Substitutions in a nanobody against a CENP-V/GFA domain protein

The surface this nanobody covered was a patch of mostly hydrophobic strand residues, bordered by loops that mixed aromatic rings and prolines with charged side chains. It belonged to a CENP-V/GFA domain-containing protein from Gammaproteobacteria. All structures and outcomes here came from comparing computed models, and none was measured.

Target sequence: MKIHASCSCTKVQFESEIEPVIQLCCHCLDCQDALQADYAEIAFFKISSAKWSGATESKNYVADSGSRTRREQCAECSTVMFDRSEGFPKLIGVMMAQIKPPFSSEPACHVYIKDKQAKVLIPDGIKTYEKGIS

Starting nanobody: EVQLAESGGGLVEPGGSLRLSCAASGRISDAYYMGWGRQAPGKQRELVATIYDDGSTNYVDSVKGRFTISRDNAKNTVYLQMNSLKPEDTAVYYCNALLFLGRSKINHSWGQGTQVTVSS

Computed backbone of the complex, before any changes:
């Protein structure tokens, strides 16, 4: 089964033949600001098994860990679509809000909980990290 | 789950070299990355060097050009070559491995550590 994602205007398209290798929630301030949300839910796919198209604009940022990340959004509608991190080479992060159903949120962990908003509750038993996976 | 055992630590003079070894119980080729972290007295553990499943590497700035991470999949071992050692490199060094166990589960394992002391 192919997994599909698109921006709001459908000009940016993503698909993968293979399930993501990991899903996580990132609470860093850059993610909160970029998505105007409490945290970002991201699914990471192998680039070798994925393809995408459409014009994007990129912003670069450096996480507290020192890893450089490139965030991509649709050039037309500004929907945030992808993260590419030096910490996860050969993987592309896709914003889970843009992945078409059926696709379930099954995060392996929450990262950057040092920036977590107090109102957000993380279920017992899921791994958490103050910064990146460590 | 991968079990990790470090060796090769010791006492060395400034400017000297050491080579750390990390023997793994599981196949290291199954790990997304393996690496080395260190913890100096009174400080938090920090990642120092990482080697990924595609062979690429990453280092913190304080060790670039002095430390080299490598692996031997046939021997199931990861190495850290440490050259031009400085007193500030004194720490317990830990081997680690990150495995993706499906999209909703990870395993990040650490060894028990080996002491490196750089002192004149």
């Amino acid at each position: 089964m192919k997994i599909h994602a698109s921006c709001s205007c459908t000009k940016v398209q993503f698909e993968s033949e293979i399930e993501p290798v990991i899903q996580l929630c990132c609470h860093c301030l850059d993610c909160q600001d970029a998505l105007q949300a409490d945290y970002a839910e991201i699914a990471f796919f192998k680039i070798s098994s994925a393809k995408w198209s459409g014009a994007t604009e990129s912003k670069n940022y450096v996480a507290d860990s020192g890893s450089r990340t490139r965030r991509e959004q649709c050039a037309e509608c500004s929907t945030v679509m992808f993260d590419r991190s030096e910490g996860f080479p050969k993987l592309i992060g896709v914003m889970m809000a843009q992945i078409k159903p059926p696709f379930s949120s099954e995060p392996a962990c929450h990262v950057y909980i040092k920036d977590k908003q107090a109102k957000v509750l993380i279920p017992d038993g899921i791994k958490t990290y103050e910064k990146g996976i460590s | 789950e991968v079990q990790l055992a470090e060796s090769g630590g010791g006492l060395v003079e400034p400017g000297g070299s050491l080579r750390l070894s990390c023997a793994a119980s599981g196949r290291i080729s199954d790990a997304y990355y393996m690496g080395w972290g260190r913890q100096a007295p009174g400080k938090q553990r920090e990642l120092v060097a990482t080697i990924y499943d595609d062979g690429s590497t990453n280092y913190v700035d304080s060790v670039k050009g002095r430390f080299t991470i490598s692996r031997d999949n046939a021997k199931n071992t990861v190495y850290l070559q440490m050259n031009s050692l400085k007193p500030e490199d004194t720490a317990v060094y830990y081997c680690n491995a990150l495995l993706f166990l499906g999209r909703s589960k990870i395993n990040h394992s650490w060894g028990q550590g080996t002491q490196v002391t750089v002192s004149s």

In the starting model, binder Y32 in CDR1 and Y52 and D54 in CDR2 met the target stretch from F88 to L91. CDR3 supplied the rest: F100 and R103 lay along target P20 to Q23, S104 touched target E106, and I106 and H108 reached the target's C-terminal region. Each design was compared with the baseline, meaning the best design up to that point.

Y32F in CDR1 ranked about level with the baseline. Phenylalanine kept the tyrosine's packing against target F88 and L91 but gave up its hydrogen bond to the backbone of target P89, while binder F100 traded target L91 for F88. The hydroxyl therefore seemed dispensable, although removing it brought no advantage, and Y32 stayed.

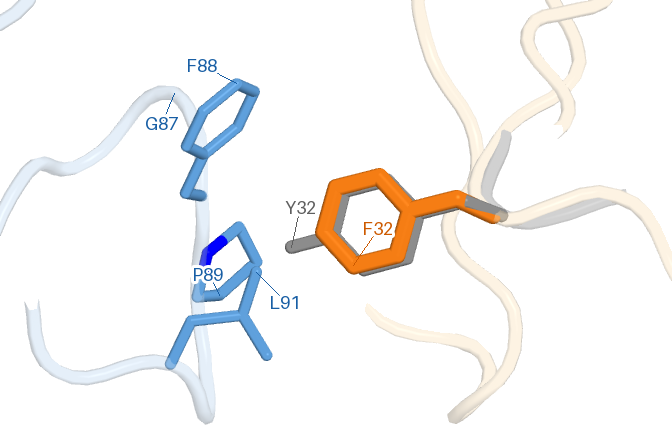
Y32F beside target G87, F88, P89 and L91, with the old side chain in gray, the new one in orange and target residues in blue. Dashes in these pictures mark polar contacts in a single prediction; the text follows the consensus of the predictions, so the two can differ.

R103K in CDR3 underperformed in silico. Arginine had rested against target P20, I22 and Q23, paired its backbone with that of Q23, hydrogen-bonded to target Q23 and S104, and formed a salt bridge with target E106. Lysine only grazed target E106 and A108. A positive charge was apparently not enough to seat this part of the loop against the strand.

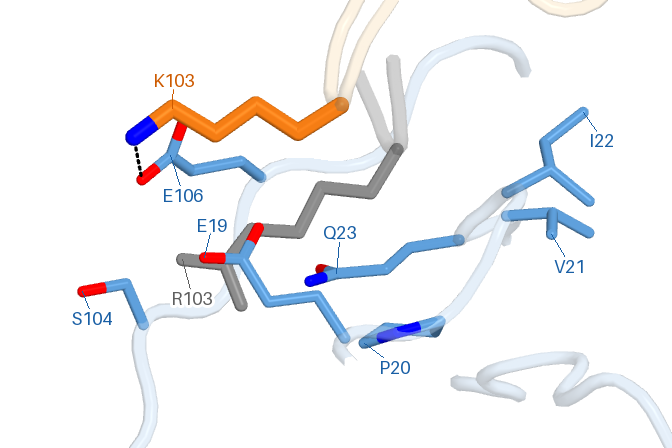
R103K with target E19 to Q23, S104 and E106.

D54A in CDR2 gave a large predicted loss. Aspartate had lain against target K90, whereas the alanine variant could not be placed on the target with any certainty. A carboxylate is a natural partner for lysine, so removing it plausibly cost an electrostatic anchor.

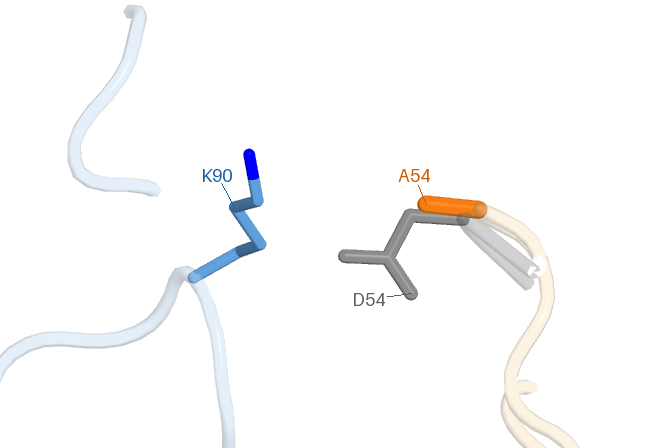
D54A near target K90, with the variant laid onto the earlier design's pose.

With G102R in CDR3, the design ranked lower. Glycine had just brushed target V21, and arginine found no lasting partner. Next door, binder R103 lost its packing against target P20 and its hydrogen bonds to target Q23, including the backbone pairing. Glycine allows turns that other residues make poorly, so a side chain here may have distorted the loop.

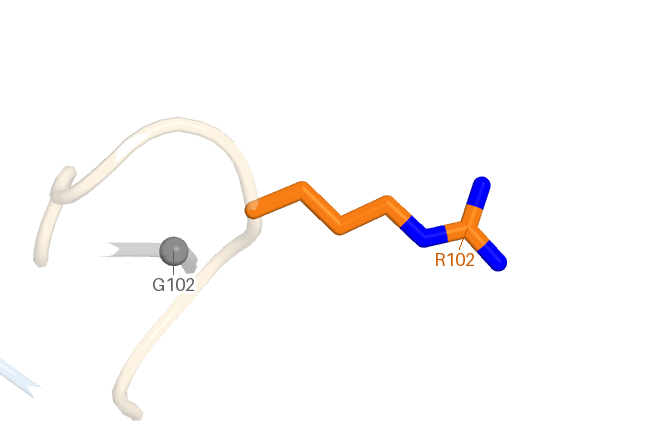
G102R, with no target residue close enough to be drawn.

L98V, also in CDR3, produced a predicted loss. Both side chains made only glancing contact with target I133, so the local contacts did not explain it. Elsewhere, binder Y32 lost its hydrogen bond to target P89, F100 left target L91, and the I106 backbone lost its bond to target K127. The shorter, beta-branched valine may have changed how CDR3 was supported.

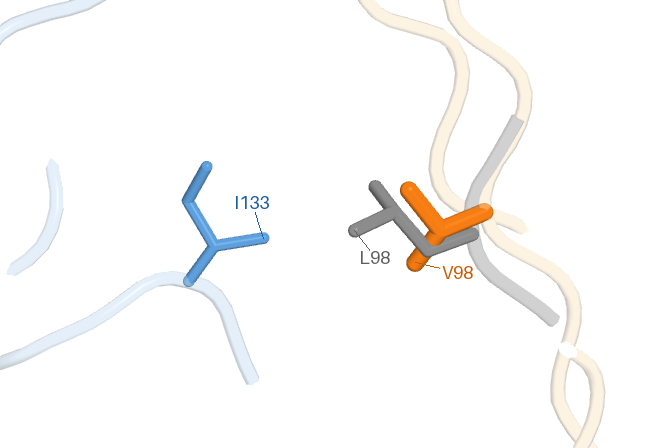
L98V next to target I133.

Y32L ranked far below the baseline. Where tyrosine had engaged target F88, P89 and L91, the leucine variant yielded no reliable binding arrangement. Since phenylalanine had been tolerated, the likely problem was the loss of the flat aromatic ring, which an aliphatic side chain could not replace.

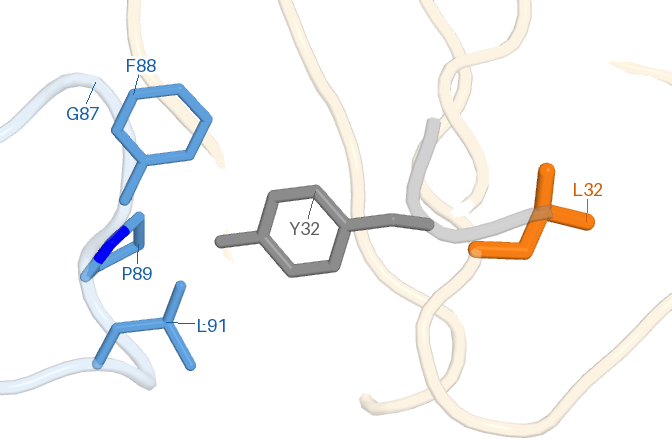
Y32L with target G87, F88, P89 and L91.

R103P in CDR3 outperformed the baseline in silico. Proline gave up arginine's salt bridge and side-chain hydrogen bonds, but it kept the backbone pairing with target Q23 and nestled against target E19 and P20. Binder S104 also gained hydrogen bonds to target S105 and the backbone of target E106. Proline restricts the backbone, so it may have held a useful loop shape that the flexible lysine had not. R103P was carried forward.

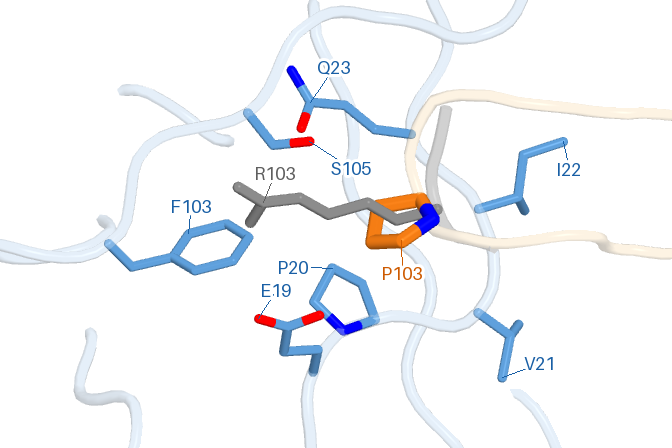
R103P with target E19 to Q23, F103 and S105.

On this new baseline, Y52F in CDR2 left the ranking essentially unchanged. Either ring sat against target P89, a common kind of aromatic contact with proline that does not require a hydroxyl. Y52 was retained.

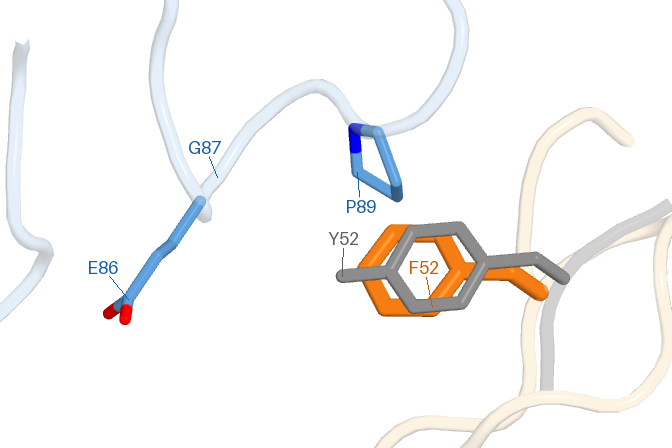
Y52F beside target E86, G87 and P89.

Y32F, now alongside P103, again made no appreciable difference to the prediction. The ring still met target F88 and L91, the hydrogen bond to target P89 disappeared, and binder F100 picked up contact with target F88. This supported the earlier reading that the ring mattered more than its hydroxyl. The baseline kept tyrosine.

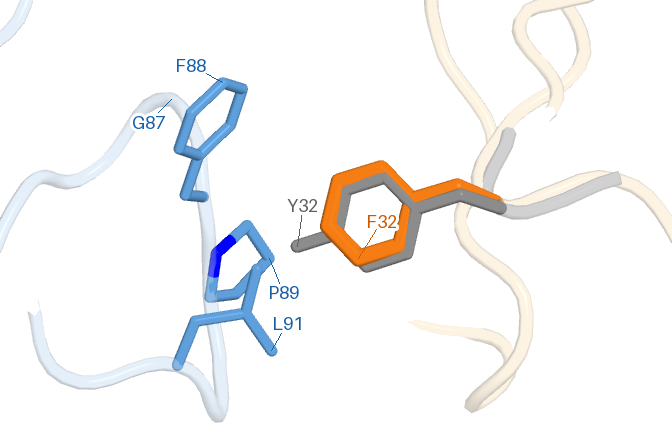
Y32F with target G87, F88, P89 and L91.

S104N in CDR3 underperformed by a wide margin in silico. Asparagine kept serine's hydrogen bonds to target S105 and E106 and added others to the backbone of target P20, V21 and Q23. However, binder P103 came off target P20, Y32 exchanged its hydrogen bond to target P89 for packing, and a salt bridge to target K90 passed from binder D54 to D53. The extra local bonds seemed to come at the price of shifting the wider interface.

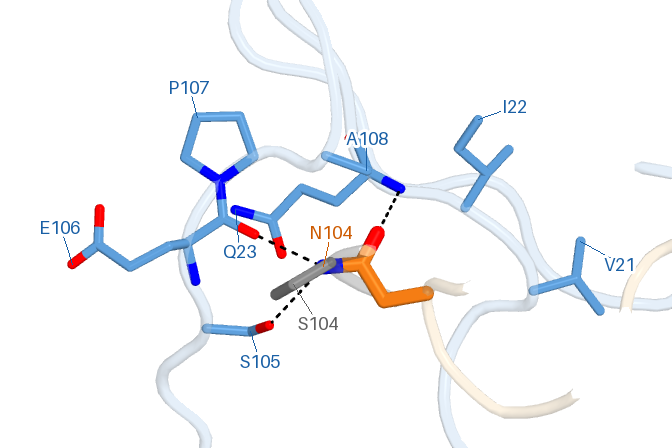
S104N with target V21 to Q23 and S105 to A108.

A large predicted loss followed Y32W. Tryptophan held on to target L91 but lost tyrosine's contacts with target F88 and P89, although binder F100 gained contact with F88. The fused ring system was probably too bulky to sit where tyrosine and phenylalanine had.

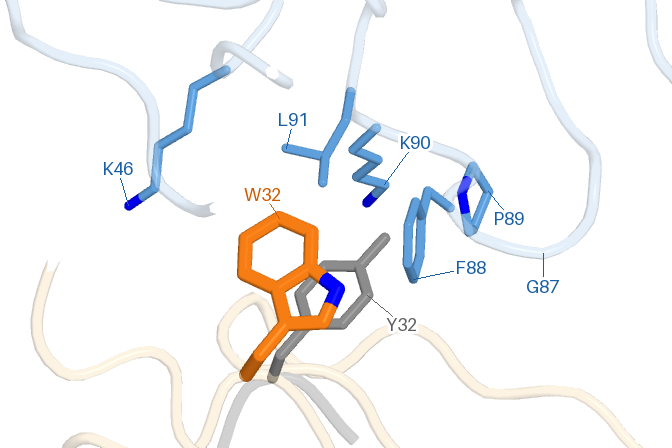
Y32W with target K46 and G87 to L91.

Y32H ranked lower than the baseline. Histidine kept contact with target F88, which binder F100 now touched as well, but lost target L91 and the hydrogen bond to target P89. Its smaller, more polar ring presumably covered this hydrophobic patch less well. Of the residues tried here, only tyrosine and phenylalanine spanned both F88 and L91.

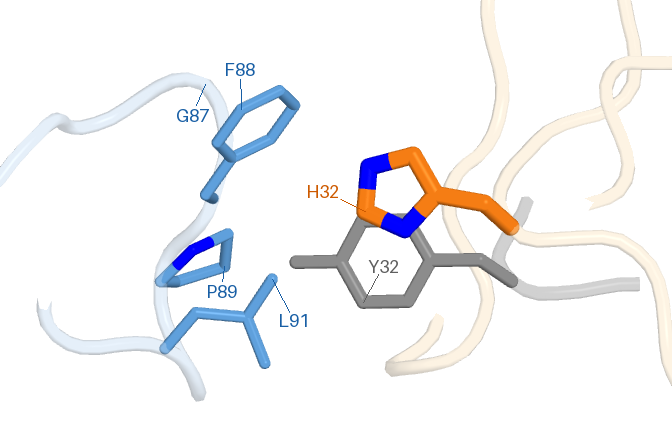
Y32H beside target G87, F88, P89 and L91.

H108D, near the end of CDR3, gave a predicted gain. Histidine had leaned on target I133 and S134 and hydrogen-bonded to the S134 backbone. Aspartate instead contacted target Y129 and formed a hydrogen bond with it, while binder Y52 gained contact with target G87. A carboxylate is a good acceptor for a tyrosine hydroxyl, which may explain why the change of partner helped. H108D joined R103P in the baseline.

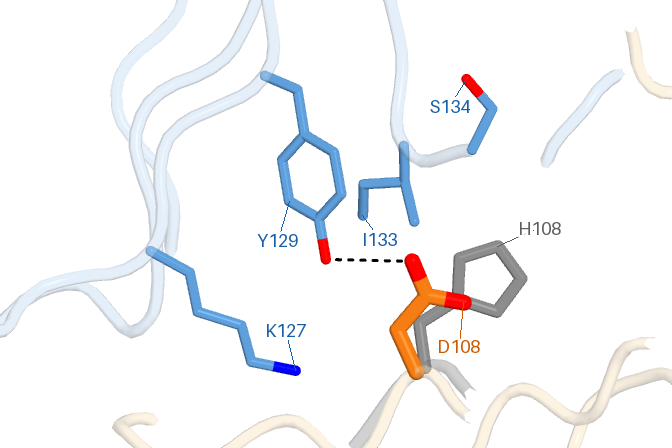
H108D with target K127, Y129, I133 and S134.

P103F ranked far lower than that baseline. Phenylalanine preserved proline's contacts with target E19, P20 and Q23 and also reached target I22, F103 and S105. Further along the loop, though, binder S104 lost its hydrogen bond to target S105, and binder I106 left target A108 and I133 for Y129. The added bulk, or the loss of proline's constraint, probably unsettled the neighboring residues.

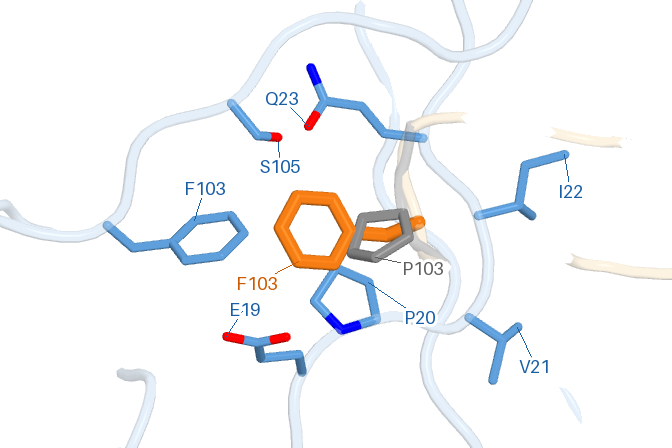
Binder substitution P103F with target E19 to Q23, F103 and S105.

G102E in CDR3 underperformed in silico. Glycine had skimmed target V21 and I22, and glutamate managed only a faint contact with V21. Binder F100 and I106 gained contacts with target F88 and Y129, respectively, but Y52 lost target G87, D54 no longer packed against target K90, and P103 lost target E19. Because both a positive and a negative residue had ranked lower here, glycine's small size or backbone freedom seemed a likelier explanation than charge.

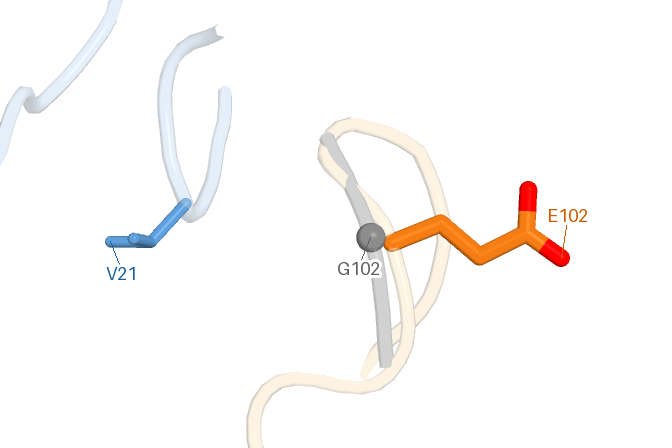
G102E next to target V21.

The best design overall was R103P+H108D. It ranked far higher than the starting nanobody, and its interface was predicted with confidence.

Final nanobody: EVQLAESGGGLVEPGGSLRLSCAASGRISDAYYMGWGRQAPGKQRELVATIYDDGSTNYVDSVKGRFTISRDNAKNTVYLQMNSLKPEDTAVYYCNALLFLGPSKINDSWGQGTQVTVSS

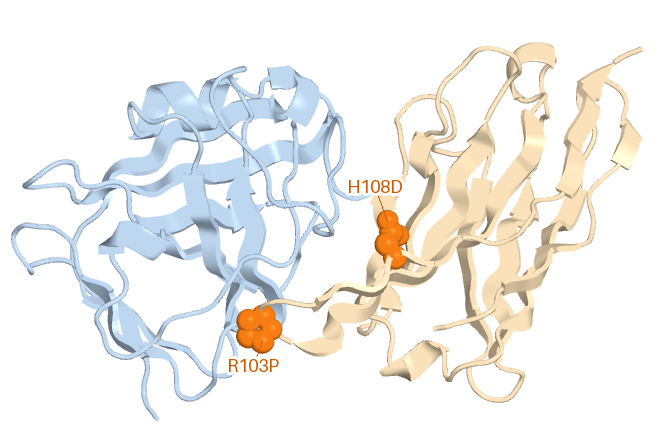
The whole final complex, with the target in pale blue, the binder in pale orange and the side chains changed by R103P+H108D as orange spheres.

Taken together, the predictions favored a six-membered aromatic ring at binder position 32 to span target F88 and L91, another at 52 against target P89, and aspartate at 54 to pair with target K90. The hydroxyls at 32 and 52 appeared optional where they were tested. In CDR3 they favored leucine at 98, glycine at 102, proline at 103 with its backbone bonded to target Q23, serine at 104 beside target S105 and E106, and aspartate at 108 facing target Y129. Binder F100 and I106 provided hydrophobic contact around target I22, and framework W110 touched target S134, but these positions were never varied.

The predictions disfavored leucine, histidine or tryptophan at binder position 32, alanine at 54, valine at 98, long charged residues at 102, lysine or phenylalanine at 103, and asparagine at 104. Larger side chains at 103 and 104 could add contacts and still rank far lower, so the models favored compact residues there that left the rest of the interface seated.